# Fitting a nanobody to a helical face of an Impact domain protein

This site asks a binder to cover nonpolar helix surface while accommodating the charged and polar side chains scattered across it. The target is an Impact N-terminal domain-containing protein from Bacillota, and the binder is a 112-residue nanobody. All structures and binding outcomes here are computed, not measured.

Target sequence: MNYKTIKNDGIFEEEIKKSRFICQLKRVDTEEEGRQFIAQIKKEHYKATHSCSAMIIGEHAEIKRSSDDGEPSGTAGVPMLTVLEKQGLTNVVAVVTRYFGGIKLGAGGLIRAYSGSVANALKENWSS

Starting design: EVQLVESGGGLVQAGGSLRLSCVASGINSGDLNAAWYRQPPGNERDWVATIIRGRILYADSVKGRFTVSRDNAKNTLYLQMNSLEPEDTATYYCWDIVEHIWGQGTLVTVSS

Numbering runs sequentially along each chain, without an antibody scheme. The site lies mainly on two helical stretches of the target, Val78 to Gln87 and Ala107 to Lys123.

On the first stretch, the starting binder's Ile52 rests on Val78, Pro79 and Thr82, its Asn33 also meets Thr82, its Arg53 pairs with Glu85, and its Val98 lies against Lys86. On the second, the binder's Trp47 covers Ala107 and Gly108, Thr50 meets Ile111, Trp95 and Trp102 lie against Arg112, and His100 sits over Gly116. Each step edits the working design, the best binder so far.

## Step 1: V98P

Here V98P, in CDR3, is examined, and predicted binding is essentially unaffected. The binder's Val98 rests against the target's Lys86, and proline keeps that contact while adding Thr82. Elsewhere, binder residues Arg55, Ile97 and Glu99 pick up the target's Gly74, Ile111 and Lys86, respectively, while Trp102 leaves Arg112. Proline is compact and nonpolar like valine, which may make it an even trade. Val98 stays.

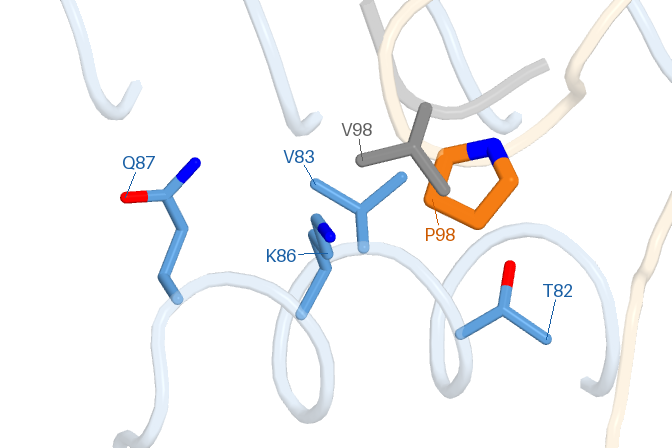
V98P beside the target's Thr82, Val83, Lys86 and Gln87, with the old side chain gray, the new one orange and target residues blue. The close-ups each come from a single predicted structure, whose polar contacts are dashed; the text follows the consensus of the predictions, so the two can differ.

## Step 2: I52P

I52P, applied to CDR2, yields a much looser predicted binder. Ile52 covers the target's Val78, Pro79 and Thr82, a largely nonpolar patch suited to a branched hydrocarbon. With proline, no reliable bound arrangement emerges, so its contacts cannot be read. Shorter reach and a constrained backbone are plausible causes. Ile52 stays.

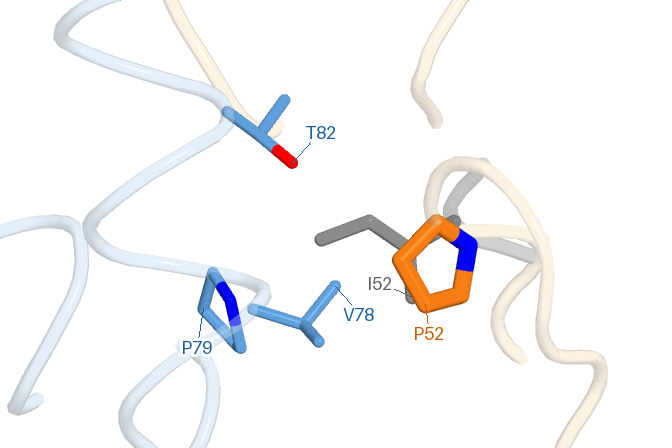
I52P with the target's Val78, Pro79 and Thr82.

## Step 3: S29Y

Once S29Y is made in CDR1, the predicted interaction is strengthened. Neither serine nor tyrosine touches the target consistently, so direct contacts do not explain the gain. Tyr29 enters the working design.

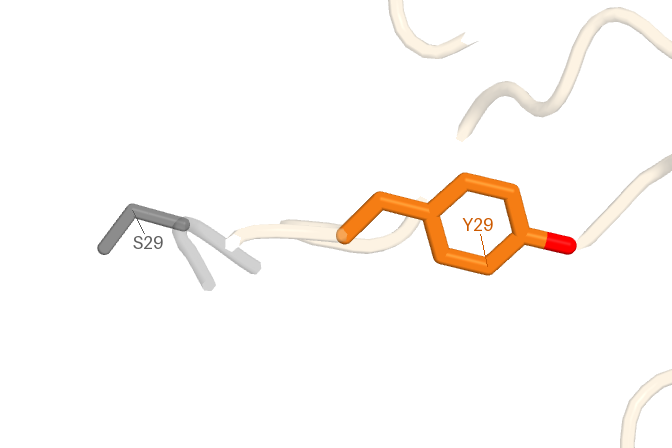
S29Y, with the old binder laid onto the new pose and no target residue near enough to draw.

## Step 4: R53G

The calculations indicate that R53G, in CDR2, strongly disfavors complex formation. The binder's Arg53 forms a salt bridge with the target's Glu85, and both lies against and hydrogen-bonds to Thr82. Glycine keeps none of this. Arginine probably suits the spot because its long stem can follow the helix while its charged tip reaches the carboxylate. Arg53 stays.

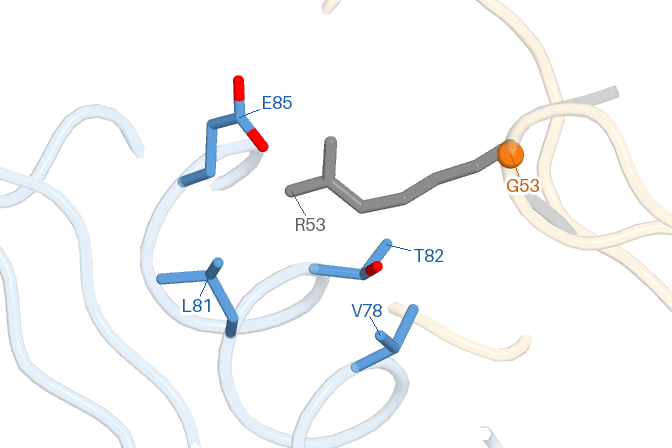
R53G with the target's Val78, Leu81, Thr82 and Glu85.

## Step 5: E99P

Here E99P, in CDR3, is examined, and predicted binding is sharply diminished. The binder's Glu99 hydrogen-bonds to the target's Gln87 and makes a backbone hydrogen bond with Lys123, whereas proline has no lasting contact. Its neighbors Val98 and His100 also lose the target's Gln87 and Gly116.

New contacts from the binder's Asp31 to Lys86, Trp47 to Ala107 and Arg53 to Val78 do not compensate. Proline restricts the backbone and lacks an amide hydrogen, so it may disturb the whole loop. Glu99 stays.

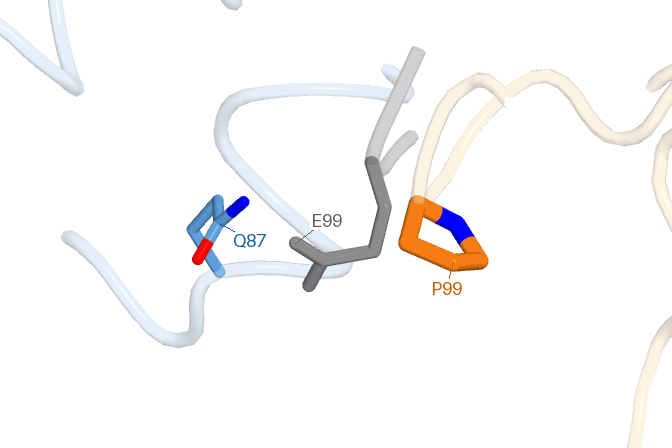
E99P with the target's Gln87.

## Step 6: A34M

A34M, applied to CDR1, yields a tighter predicted binder. Neither residue holds a contact with the target. This position commonly faces a nanobody's core, so methionine might support the loop from within, though the contacts cannot confirm that. Met34 joins Tyr29 in the working design.

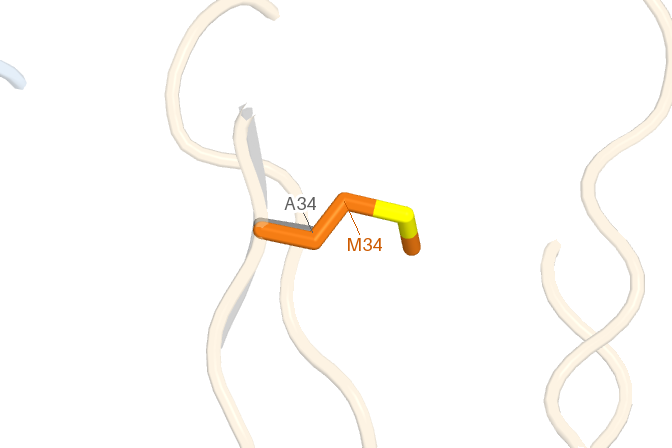
A34M, with no target residue near enough to draw.

## Step 7: R53G

Once R53G is made with Met34 in place, the predicted interaction is severely undermined. The salt bridge to the target's Glu85 disappears again, along with the hydrogen bond and packing at Thr82. The binder's Trp47 gains the target's Ala107, apparently a poor substitute for those polar links. Arg53 is retained.

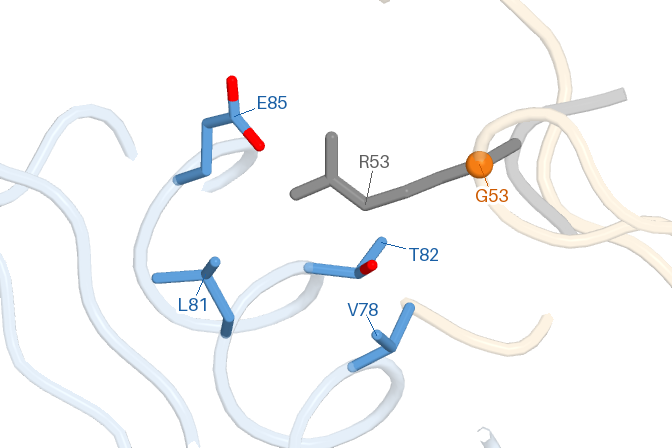
R53G with the target's Val78, Leu81, Thr82 and Glu85.

## Step 8: I97F

The calculations indicate that I97F, in CDR3, heavily disfavors complex formation. The binder's Ile97 only grazes the target's Val83, Ile111 and Ser115, and the phenylalanine variant finds no dependable placement on the target. Light contact need not mean spare room: a rigid aromatic ring may be too bulky between the two helical stretches. Ile97 stays.

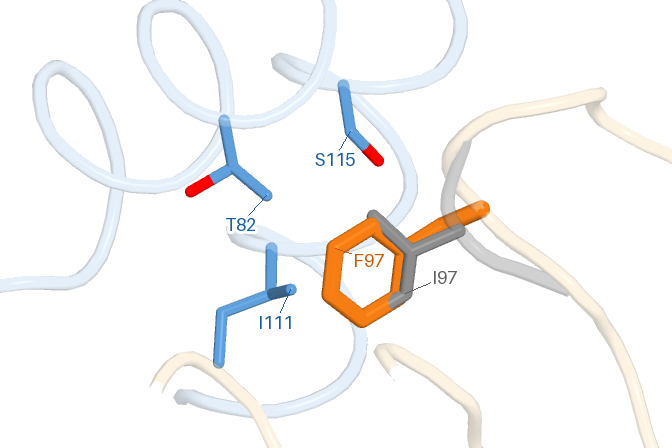
I97F with the target's Thr82, Ile111 and Ser115.

## Step 9: H100Q

Here H100Q, in CDR3, is examined, and predicted binding is enhanced. Histidine lies over the target's Gly116. Glutamine keeps that contact, extends to Ala119 and hydrogen-bonds to Ser115. Its flexible chain likely settles over these small residues more readily than a ring, placing the amide within reach of the serine. Gln100 is carried forward with Tyr29 and Met34.

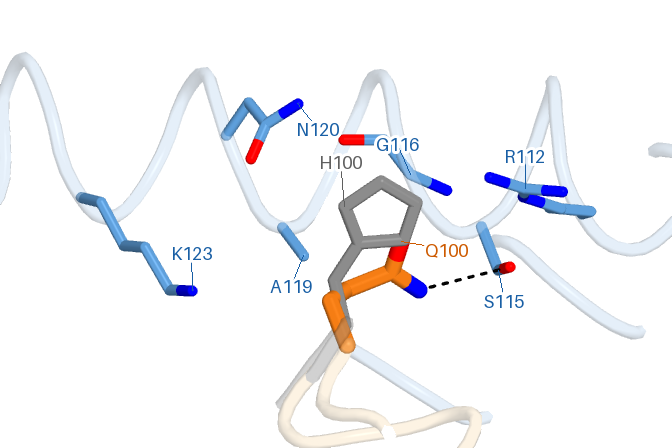
H100Q with the target's Arg112, Ser115, Gly116, Ala119, Asn120 and Lys123.

## Step 10: I52P

I52P, applied with Gln100 in place, yields a far looser predicted binder. Isoleucine's contacts with the target's Pro79 and Thr82 give way to a proline contact with Val78, which the binder's Arg53 no longer touches. The binder's framework Tyr37 now meets Gly108 and Arg112 and hydrogen-bonds to the Gly108 backbone. This suggests that the nanobody shifts without replacing what isoleucine provides. Ile52 is retained.

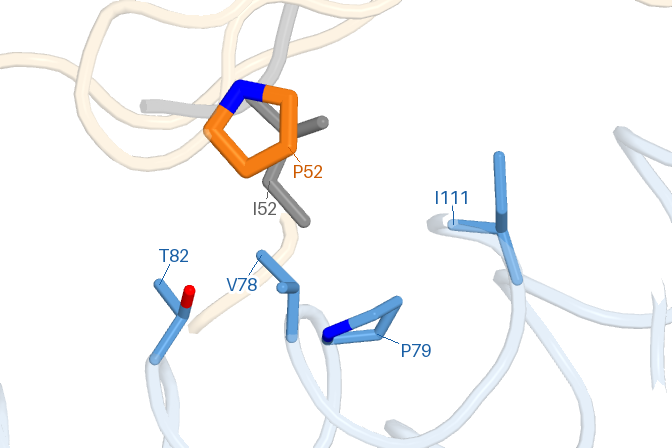
I52P with the target's Val78, Pro79, Thr82 and Ile111.

## Step 11: Y29E

Once Y29E is made in CDR1, the predicted interaction is preserved at about the working design's level. Both residues only brush the target's Lys86, and glutamate forms no salt bridge with it. The binder's Gln100 loses Gly116 at no evident cost. Since such different side chains perform alike, the earlier gain over serine probably does not depend on an aromatic ring. Tyr29 stays.

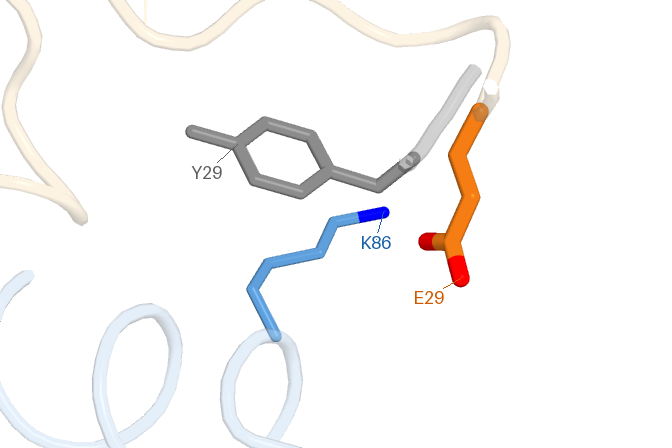
Y29E with the target's Lys86.

## Step 12: W95Y

The calculations indicate that W95Y, in CDR3, disfavors complex formation. Both rings lie against the target's Arg112, but tryptophan offers a broader face for an arginine to rest on. With tyrosine, the binder's Gln100 also leaves Ser115 and Gly116 and hydrogen-bonds to Asn120 instead, while Arg53 adds packing on Thr82. The smaller ring, the displaced glutamine or both could account for the decline. Trp95 stays.

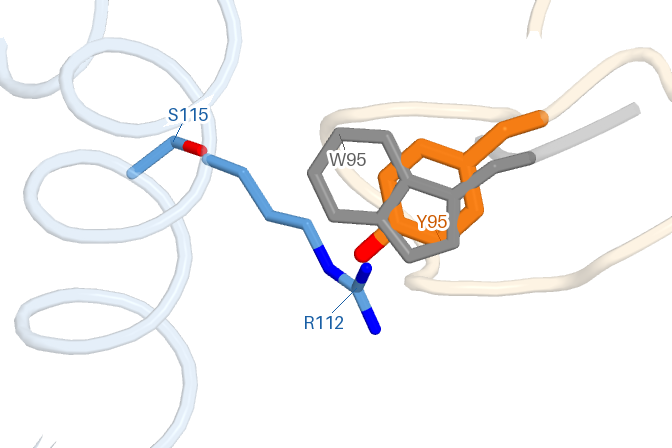
W95Y with the target's Arg112 and Ser115.

## Step 13: E99Q

Here E99Q, in CDR3, is examined, and predicted binding is largely unchanged. In the current working design, Glu99 only skims the target's Gln87 and Lys123. Glutamine makes no persistent contact, and the binder's Gln100 slips off Gly116. The negative charge seems dispensable here, consistent with proline's earlier penalty arising from the backbone. Glu99 stays.

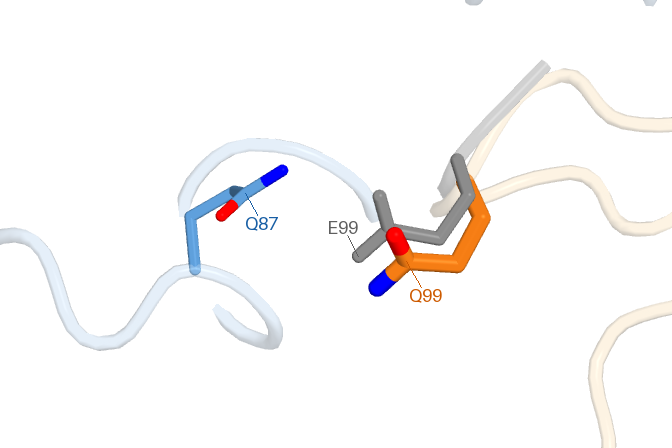
E99Q with the target's Gln87.

## Step 14: V98L

V98L, applied to CDR3, yields a much looser predicted binder. Valine rests on the target's Lys86 and Gln87, while leucine trades Gln87 for Thr82 and Val83. The binder's Gln100 loses both its Ser115 hydrogen bond and its Gly116 contact. Since compact proline is tolerated in step 1, leucine's extra length may be pushing the loop out of position. Val98 stays.

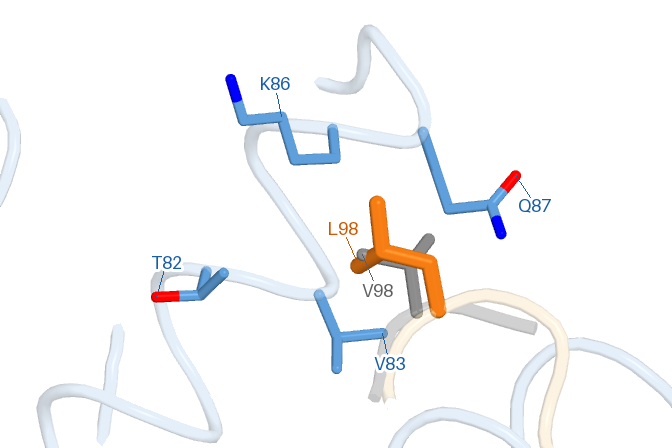
V98L with the target's Thr82, Val83, Lys86 and Gln87.

## Step 15: R53G

Once R53G is made with Gln100 in place, the predicted interaction is undermined, though less severely than before. Glycine gives up arginine's packing on the target's Val78, its hydrogen bond to Thr82 and its salt bridge with Glu85. Gln100 may cushion the loss by holding the other helical stretch. Arg53 is retained.

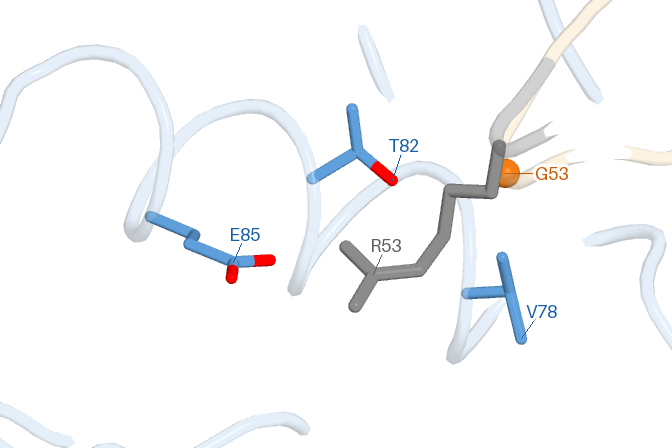
R53G with the target's Val78, Thr82 and Glu85.

## Step 16: L57H

The calculations indicate that L57H, in CDR2, is roughly neutral toward complex formation. Leucine makes glancing contact with the target's Ile111, and histidine sits more fully against it, while the binder's Gln100 loses Gly116. A polar ring may gain little from that hydrocarbon surface. Leu57 stays.

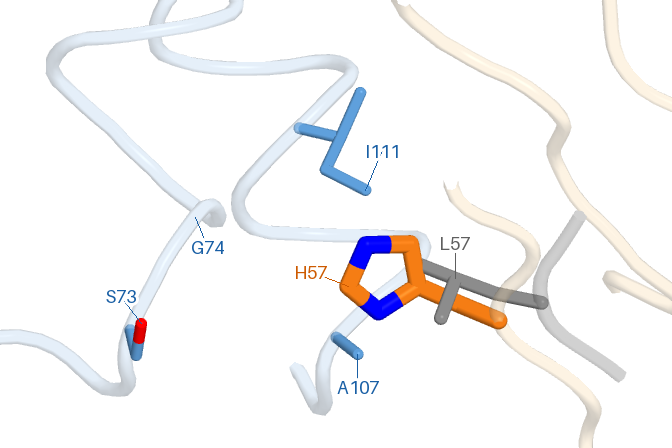
L57H with the target's Ser73, Gly74, Ala107 and Ile111.

## The resulting design

The best design carries S29Y, A34M and H100Q. It is predicted to bind far better than the starting nanobody, and its interface is modelled with confidence.

Final sequence: EVQLVESGGGLVQAGGSLRLSCVASGINYGDLNMAWYRQPPGNERDWVATIIRGRILYADSVKGRFTVSRDNAKNTLYLQMNSLEPEDTATYYCWDIVEQIWGQGTLVTVSS

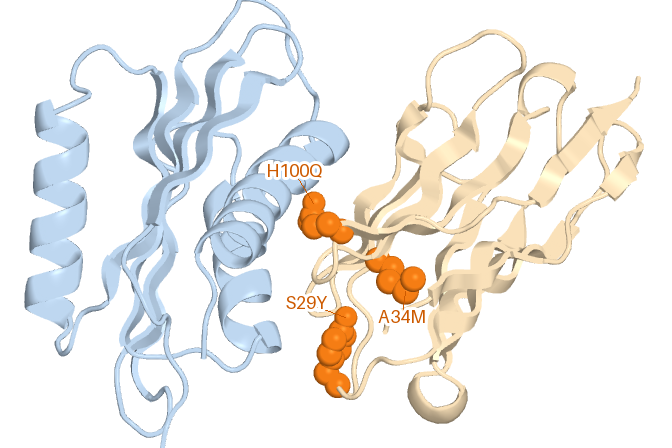
The whole final complex, with the target pale blue, the binder pale orange and side chains that differ from the start as orange spheres.

## What this target wants from a binder

Along the first helical stretch, the predictions favor a branched hydrocarbon at binder position 52, covering the target's Pro79 and Thr82, and arginine at 53, reaching Val78, Thr82 and Glu85. They favor a compact residue at 98, against the target's Lys86 and Gln87.

Along the second, they favor tryptophan at binder position 95 against the target's Arg112, and glutamine at 100 bonding to Ser115. That bond may matter more than the Gly116 contact, which comes and goes without predicted cost. The binder's Asn33, Trp47, Thr50 and Trp102 complete the modelled interface, but no edit tests them.

Outside the main contacts, the predictions favor methionine at binder position 34 and tyrosine or glutamate at 29, and they tolerate histidine at 57 and glutamine at 99. They argue against proline at 52 or 99, glycine at 53, a smaller ring at 95, and added bulk at 97 or 98.